# A nanobody loop on a hydrophobic patch with acidic neighbours

The site on this molybdopterin synthase sulfur carrier subunit from Alphaproteobacteria poses a problem of mixed chemistry. Its strands and loops expose hydrophobic side chains, which favor burial, near carboxylates, which are costly to strip of water. A binder must cover the former while accommodating the latter.

Target sequence: MITCVYFAWVREGIGCESETIAPPADCTSLADIIHWLKGQSPGHHRVLADPSALRFAINLDHATLESPIREGDELAIFPPITGG

Starting nanobody (VHH): EVQLLESGGGLVQAGDSLRLSCAASGRTSSIKQMGWFRQAPGKEREFVAAISWSDGSTYYADSVKGRFTISRDNAKNTVYLQMNSLKPEDTAIYYCAAGLTRFRELLKYAEFVNYWGQGTQVTVSS

Co-folded model of the target and the binder:
């Protein structure tokens, strides 16, 4: 189980601020998780279509699409921080 | 789903102390961080302080370091802001903030705060 947390237009497009997901066991990287999430609804597909427009954190740290993701992790998905 | 209720604001003189409280209710199990922002007249909300629920680690805006202390109640769901050595420039509405992610960088930005309180006025006279 992985907890996803969504912010700003990511939250609005997906339609919830958080969700718990149970991806297939072969989803071991963030890229795998994003691909799988795109299939969950039209909102997920639209919001996650271009991951380069997004930023990710796993637990306490920034993440990239190559980052490993494990059972019990928290995945935050958010737009680039504008600085102000 | 989450409601935040601030208390403890008021009018004080420069050099005085105040203690703000924020009680969270509702679906509080999802909260990962809590903190405080403030908004002076004519300015944007600015980050003041935050505390992580998981390990109790704290961080502060440079303008308040050494003067303000954020803490939480052992009974959970309540955070406090102890404000010492208050200055007229600390005058603002102080807002409690709650975040749903453990990634603390997001609670530093108002646009990524998940829940806000109603605000409590702090006025520091010279």
């Amino acid at each position: 189980m992985i907890t996803c947390v969504y912010f700003a237009w990511v939250r609005e497009g997906i339609g919830c601020e958080s969700e718990t997901i149970a991806p297939p066991a072969d989803c071991t990287s963030l890229a795998d998780i994003i691909h799988w999430l795109k299939g969950q609804s039209p909102g997920h597909h639209r919001v996650l279509a271009d991951p380069s427009a997004l930023r990710f954190a796993i637990n306490l740290d920034h993440a990239t699409l190559e980052s490993p993701i494990r059972e019990g992790d928290e995945l935050a998905i958010f737009p680039p921080i504008t600085g102000g | 789903e989450v409601q935040l209720l601030e208390s403890g604001g008021g009018l004080v003189q420069a050099g005085d102390s105040l203690r703000l409280s924020c009680a969270a209710s509702g679906r509080t199990s999802s909260i990962k961080q809590m903190g405080w922002f403030r908004q002076a007249p004519g300015k944007e909300r600015e980050f003041v302080a935050a505390i992580s629920w998981s390990d109790g680690s704290t961080y502060y805006a440079d303008s308040v370091k050494g003067r303000f202390t954020i803490s939480r109640d052992n009974a959970k769901n309540t955070v406090y802001l102890q404000m010492n050595s208050l200055k007229p420039e600390d005058t603002a509405i102080y807002y409690c903030a709650a975040g749903l992610t453990r990634f603390r960088e997001l609670l530093k930005y108002a646009e990524f705060v998940n829940y806000w309180g109603q605000g409590t006025q702090v006025t520091v006279s010279s």

All structures and binding effects described here are computed, and none has been measured. Numbering runs sequentially along each chain and follows no antibody scheme.

The starting nanobody meets the target through CDR3, its third hypervariable loop, which contains every residue numbered 100 or above in this account. Phe103 lies across the target's Ala57, Leu60, Asp61, His62 and Phe78. Leu106, Tyr109 and Phe112 together cover a hydrophobic patch formed by target Phe7, Phe78, Pro79 and Ile81. Thr101 and Arg102 engage target Glu74, while Leu100 and Tyr115 meet target Glu17. This nanobody is the initial working design, and each variant is compared with the working design from which it is made.

## T101S and F103L

With T101S and F103L, predicted affinity is lower. Thr101 normally touches target Phe7 and hydrogen-bonds to Glu74, while Phe103 spans the surface from Ala57 to Phe78. Serine lacks threonine's methyl group and leucine lacks a flat ring, so reduced packing is plausible. The variant has no reliable modelled pose to confirm this.

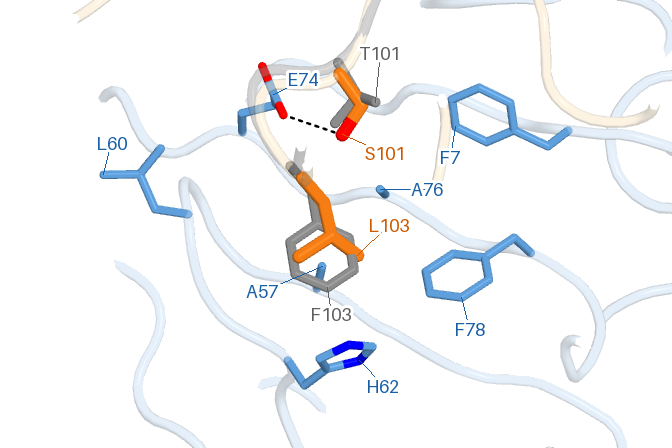
T101S and F103L near target Phe7, Leu60, Glu74 and Phe78, with old side chains gray, new ones orange and target residues blue. These views use one predicted model apiece and draw its polar contacts as dashes; the text follows the consensus of the predictions, so the two can differ.

## L100Y and T101I

Combining L100Y with T101I makes predicted affinity much lower. Both changes add bulk, one where Leu100 rests against target Glu17 and the other where Thr101 meets Phe7 and Glu74. Crowding may be responsible, although the new side chains cannot be placed with confidence.

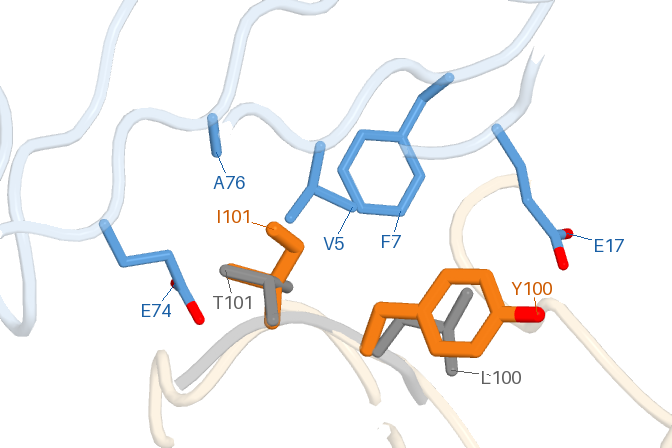
L100Y and T101I laid onto the working design's pose, beside target Val5, Phe7, Glu17 and Glu74.

## T101V and N114S

The variant carrying T101V and N114S has much lower predicted affinity. Valine keeps threonine's branched shape but would put a methyl group where a hydroxyl faces target Glu74, a poor match for a carboxylate. Asn114 only grazes target Phe7 and Glu17, though it could help shape the loop. No dependable pose emerges, and the two effects cannot be separated.

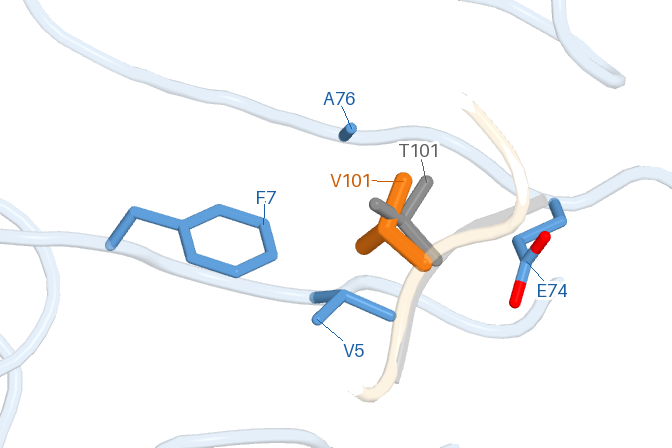
T101V with target Val5, Phe7, Glu74 and Ala76.

## F103W and Y109F

F103W and Y109F together give much lower predicted affinity. Tryptophan's double ring may be too large for the space Phe103 occupies beside target Leu60, Asp61 and His62. The other change removes the hydroxyl from Tyr109, which lies against target Ile81. The modelled arrangement is uncertain, so the steric explanation remains an inference.

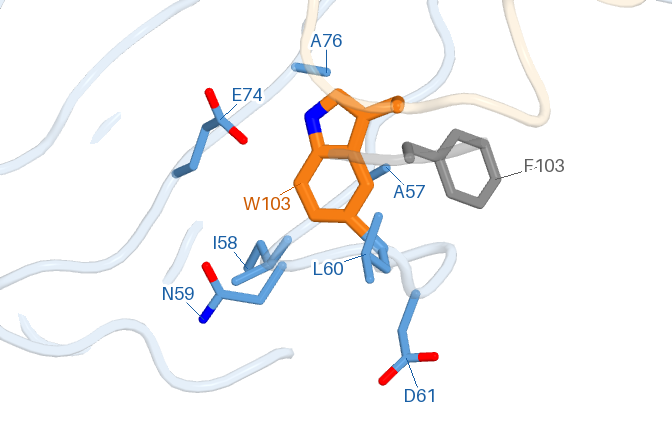
F103W beside target Ala57, Asn59, Leu60 and Asp61.

## R102P and L106N

After R102P and L106N, predicted affinity is much lower. Arg102 ordinarily hydrogen-bonds to target Asn59 and, through its backbone, to Glu74. Proline removes the long side chain, restricts the backbone and has no amide hydrogen to donate. Asparagine brings a polar amide to where Leu106 covers target Phe7, Phe78 and Ile81. Either change could explain why no convincing complex is modelled.

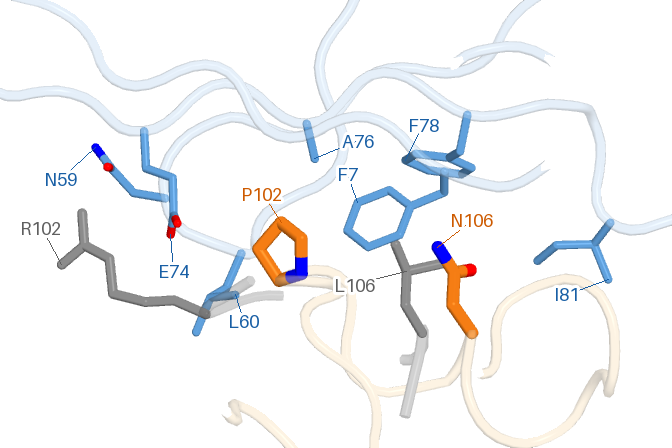
R102P and L106N among target Phe7, Asn59, Glu74, Phe78 and Ile81.

## F103Y and F112G

Pairing F103Y with F112G lowers predicted affinity. Tyrosine retains the ring at binder position 103, whereas glycine deletes the ring that covers target Phe7, Pro79 and Ile81 and makes the backbone more flexible. Lost hydrophobic cover is a reasonable suspect, but the variant's contacts are unresolved.

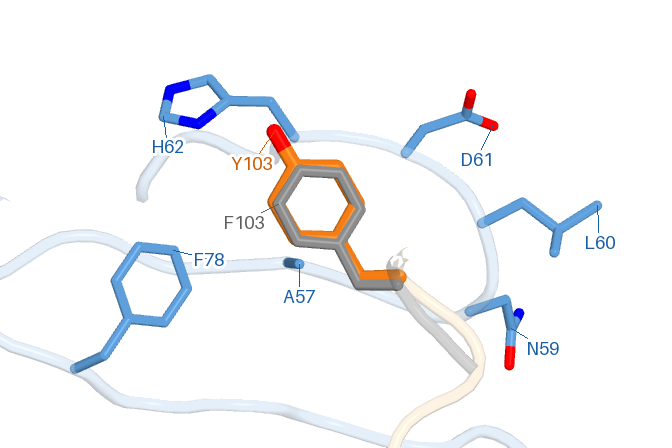
F103Y with target Ala57, Leu60, Asp61, His62 and Phe78.

## R102K and F112Y

R102K and F112Y leave predicted affinity much lower. Lysine keeps the positive charge near target Asn59 and Glu74 but lacks arginine's flat array of hydrogen-bond donors. Tyrosine adds a hydroxyl to a ring lying on nonpolar target Phe7, Pro79 and Ile81. No trustworthy pose is available, but the result suggests that preserving charge and aromatic character is not enough.

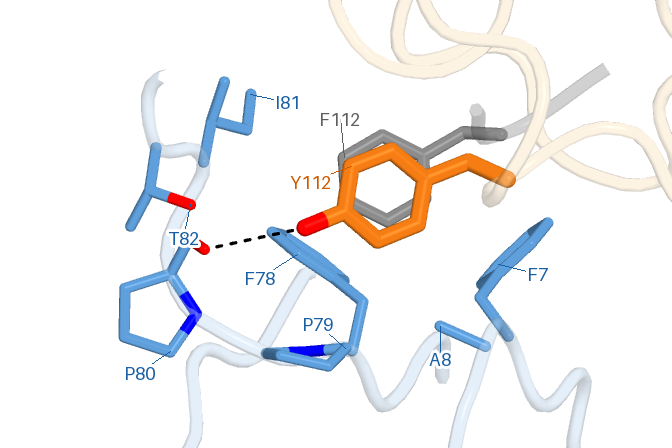
F112Y near target Phe7, Phe78, Pro79 and Ile81.

## L100I and F103L

For L100I with F103L, predicted affinity is much lower. Isoleucine moves a branch closer to the backbone at the contact with target Glu17, and leucine again removes the ring beside target Leu60 and Phe78. The loss exceeds that of T101S with F103L, so the accompanying change appears to matter. The pose is too uncertain to show how.

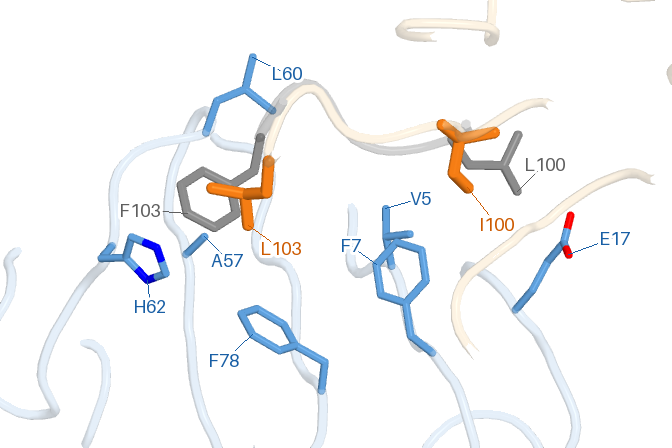
L100I and F103L with target Phe7, Glu17, Leu60, His62 and Phe78.

## L100H and Y109V

Introducing L100H and Y109V results in much lower predicted affinity. Histidine replaces the aliphatic group against target Glu17 with a polar ring, and valine shortens the side chain that reaches target Ile81. With no well-defined complex, the contacts do not reveal which change is costly.

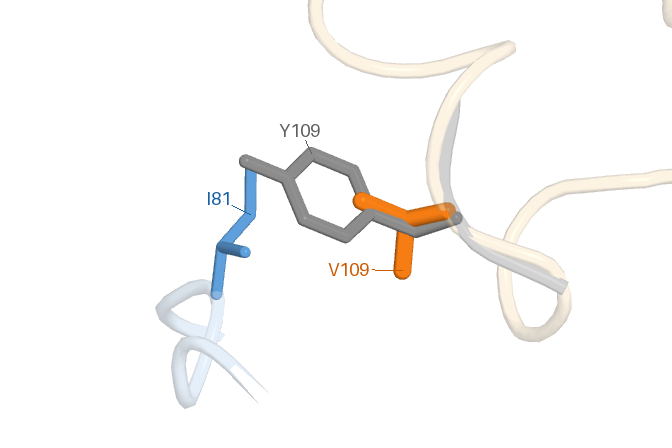
Y109V laid onto the working design's pose, next to target Ile81.

## F103L and Y109K

When F103L accompanies Y109K, predicted affinity is again much lower. Lysine would bring a charge near hydrophobic target Ile81, although its actual placement is unclear. Leu103 has now fared poorly with three different partners, which suggests, without isolating the effect, that the target surface around Leu60 prefers an aromatic ring. The starting nanobody remains the working design.

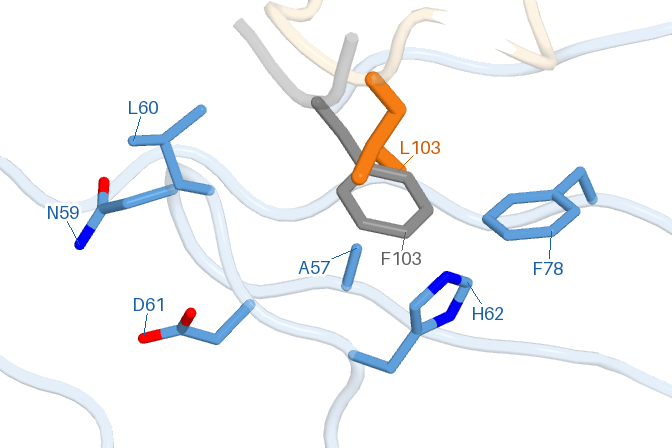
F103L beside target Ala57, Leu60, Asp61, His62 and Phe78.

## Q33L and F103Y

With Q33L and F103Y, predicted affinity is higher. Tyr103 lies against the same target residues as Phe103: Ala57, Leu60, Asp61, His62 and Phe78. Its hydroxyl may suit this partly polar surface, although no new hydrogen bond appears. Binder position 33, in CDR1, makes no persistent target contact as either glutamine or leucine, so any effect there is presumably indirect. The contacts do not explain the gain, and both changes enter the working design.

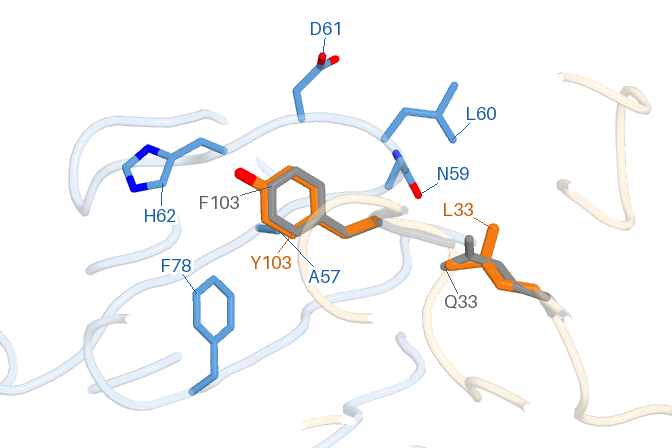
The Q33L and F103Y variant, with target Ala57, Leu60, Asp61, His62 and Phe78.

## Y109R and F112L

Y109R and F112L make predicted affinity much lower than that of the new working design. Arg109 still touches target Ile81, but brings a charge to a hydrophobic contact. Leu112 keeps target Phe7 and Ile81 while losing Pro79, which suggests that it covers the patch less well than phenylalanine. A salt bridge appears between binder Arg102 and target Glu74, yet evidently does not compensate.

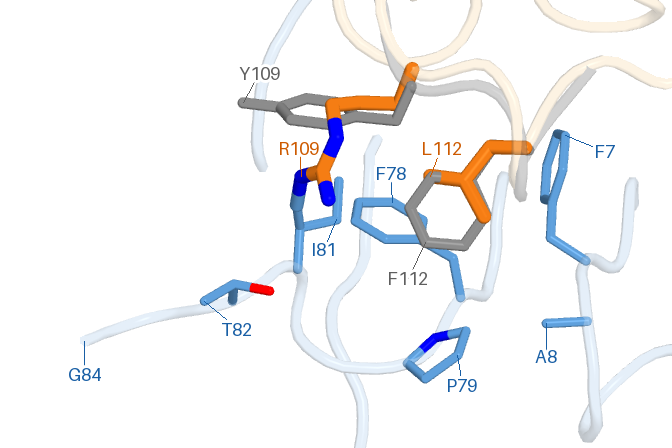
Y109R and F112L near target Phe7, Phe78, Pro79 and Ile81.

## T101A and Y115F

T101A with Y115F leaves predicted affinity essentially unchanged. Ala101 loses the hydrogen bond to target Glu74, but keeps Phe7 and picks up Val5. Phe115 loses the hydrogen bond to target Glu17 and only skims that residue. Meanwhile, binder Arg102 gains a salt bridge to Glu74, and Phe112 extends onto target Ala8 and Phe78.

These gains may offset the lost bonds. Neither hydroxyl seems indispensable, and alanine may be small enough to avoid pressing a nonpolar group against Glu74. The working design keeps Thr101 and Tyr115.

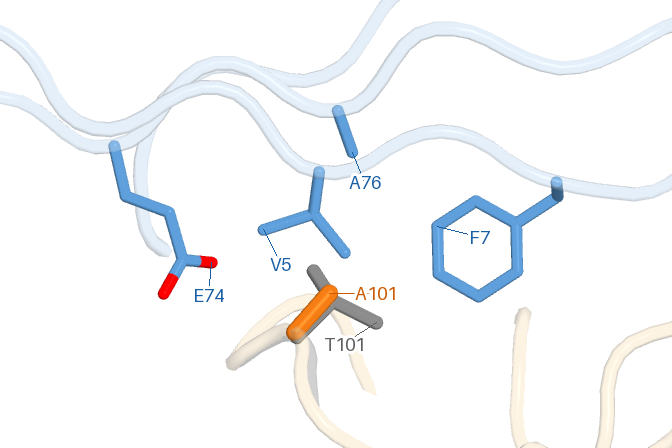
T101A with target Val5, Phe7, Glu74 and Ala76.

## L106D and Y115I

The pair L106D and Y115I gives much lower predicted affinity. Leu106 sits against target Phe7 and Phe78 in the working design, where burying an aspartate should be expensive. Isoleucine cannot reproduce Tyr115's hydrogen bond to target Glu17. Since the preceding variant tolerates losing that bond, aspartate is the likelier cause, though there is no secure pose to check.

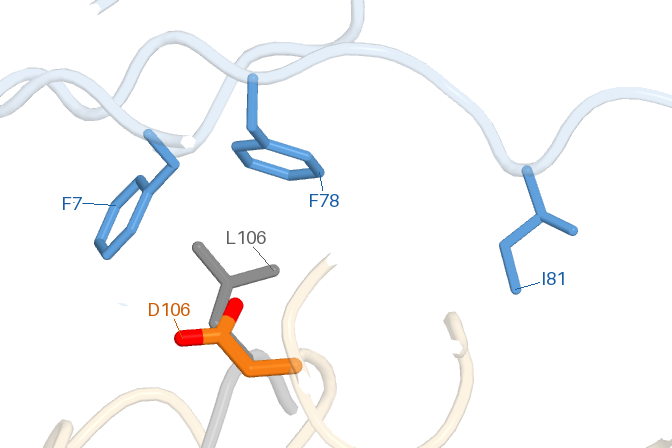
L106D beside target Phe7, Phe78 and Ile81.

## Y109V and Y115R

The variant carrying Y109V and Y115R has higher predicted affinity. Arg115 replaces the hydrogen bond to target Glu17 with a salt bridge. Val109 maintains contact with target Ile81 using a smaller hydrophobic group, and binder Phe112 gains contact with target Phe78.

Charge pairing is an attractive explanation, although neither change is tested alone. Valine is evidently acceptable here, which points suspicion at histidine in the earlier L100H and Y109V variant. Both Y109V and Y115R join the working design.

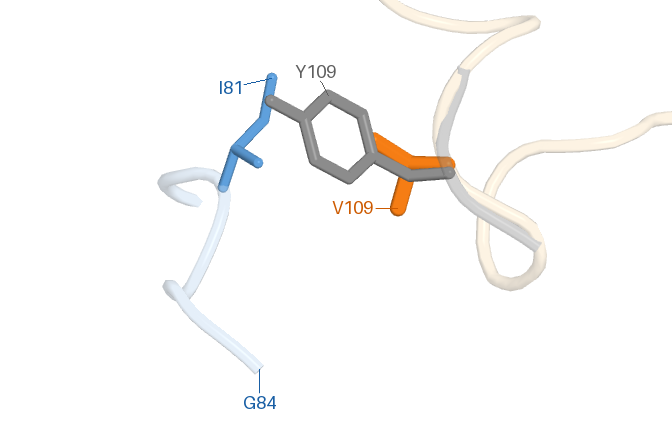
Y109V with target Ile81 and Gly84.

## L100H and F112I

Adding L100H and F112I makes predicted affinity much lower. Leu100 lies against target Glu17, and Phe112 now spans target Phe7, Phe78, Pro79 and Ile81, a breadth that isoleucine is unlikely to match. The new contacts cannot be assigned reliably, and earlier losses involving both positions leave either change suspect.

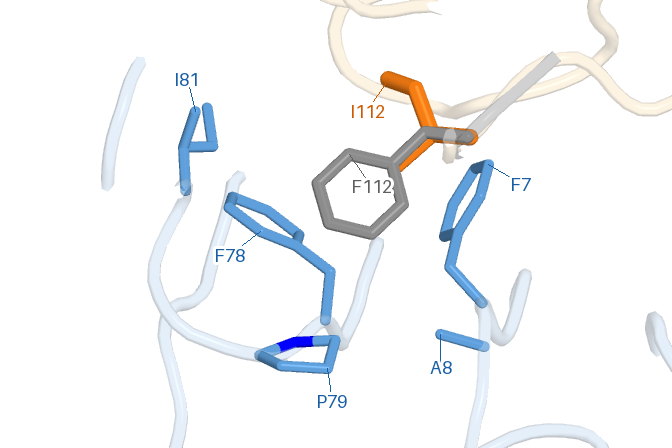
F112I laid onto the working design's pose, near target Phe7, Phe78, Pro79 and Ile81.

## Y103F and R115E

After Y103F and R115E, predicted affinity is much lower. Glutamate replaces the salt-bridge partner of target Glu17 with a like charge, while Phe103 restores the original ring beside target Leu60. The starting nanobody has a defined pose with that ring and this variant has none, so repulsion is the more plausible main cause. Loss of the tyrosine hydroxyl may contribute.

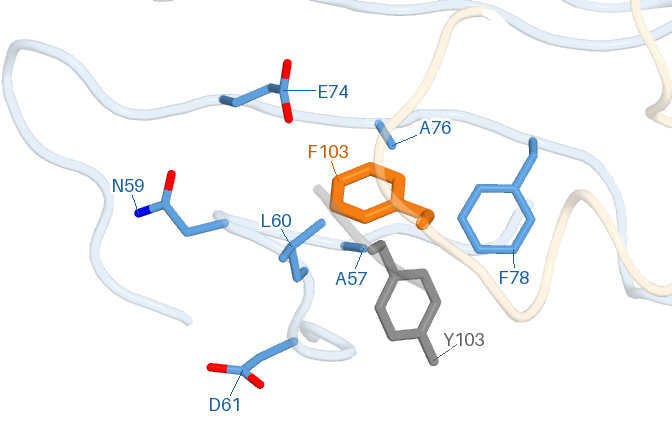
Y103F beside target Ala57, Leu60, Asp61 and Phe78.

## The resulting design: Q33L, F103Y, Y109V and Y115R

The best design overall carries Q33L, F103Y, Y109V and Y115R. Its predicted affinity is much higher than that of the starting nanobody, and its interface is modelled with moderate confidence. In that model, binder Arg102 also forms a salt bridge with target Glu74 and touches Leu60, while binder Glu111 rests against target Ala8.

Final sequence: EVQLLESGGGLVQAGDSLRLSCAASGRTSSIKLMGWFRQAPGKEREFVAAISWSDGSTYYADSVKGRFTISRDNAKNTVYLQMNSLKPEDTAIYYCAAGLTRYRELLKVAEFVNRWGQGTQVTVSS

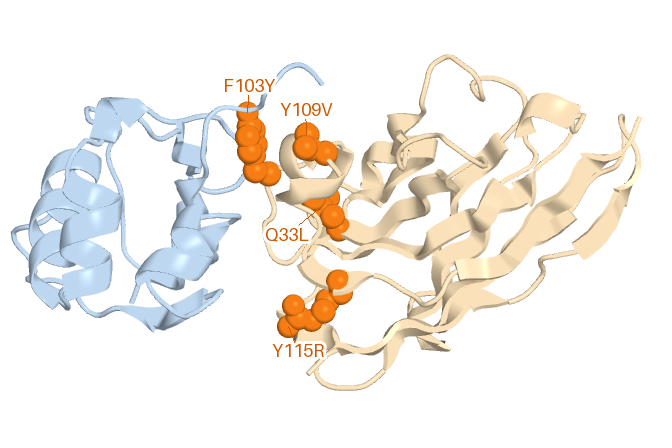
The whole final complex, with the target pale blue, the binder pale orange and the side chains changed by Q33L, F103Y, Y109V and Y115R as orange spheres.

## What this target asks of a binder

Because every variant changes two residues, preferences at single positions are inferred. The predictions favor a CDR3 that covers target Phe7, Phe78, Pro79 and Ile81 with nonpolar side chains: leucine at 106, phenylalanine at 112 and an uncharged residue at 109, where valine suffices. Against the target surface around Leu60, they favor a single aromatic ring at 103, with tyrosine doing best in the company of Leu33.

At the target's acidic residues, the predictions favor arginine: Arg102 for Glu74 and nearby Asn59, and Arg115 for Glu17. Binder position 100 is best left as leucine, and 101 as threonine, with alanine tolerated alongside Y115F.

The modelled results argue against polar or charged groups at 106, positive charge at 109, negative charge at 115, valine or isoleucine at 101, leucine or tryptophan at 103, and replacing Arg102 or Phe112. Overall, they favor closely fitted hydrophobic cover on the patch, with positive charges placed where the target's glutamates can pair with them.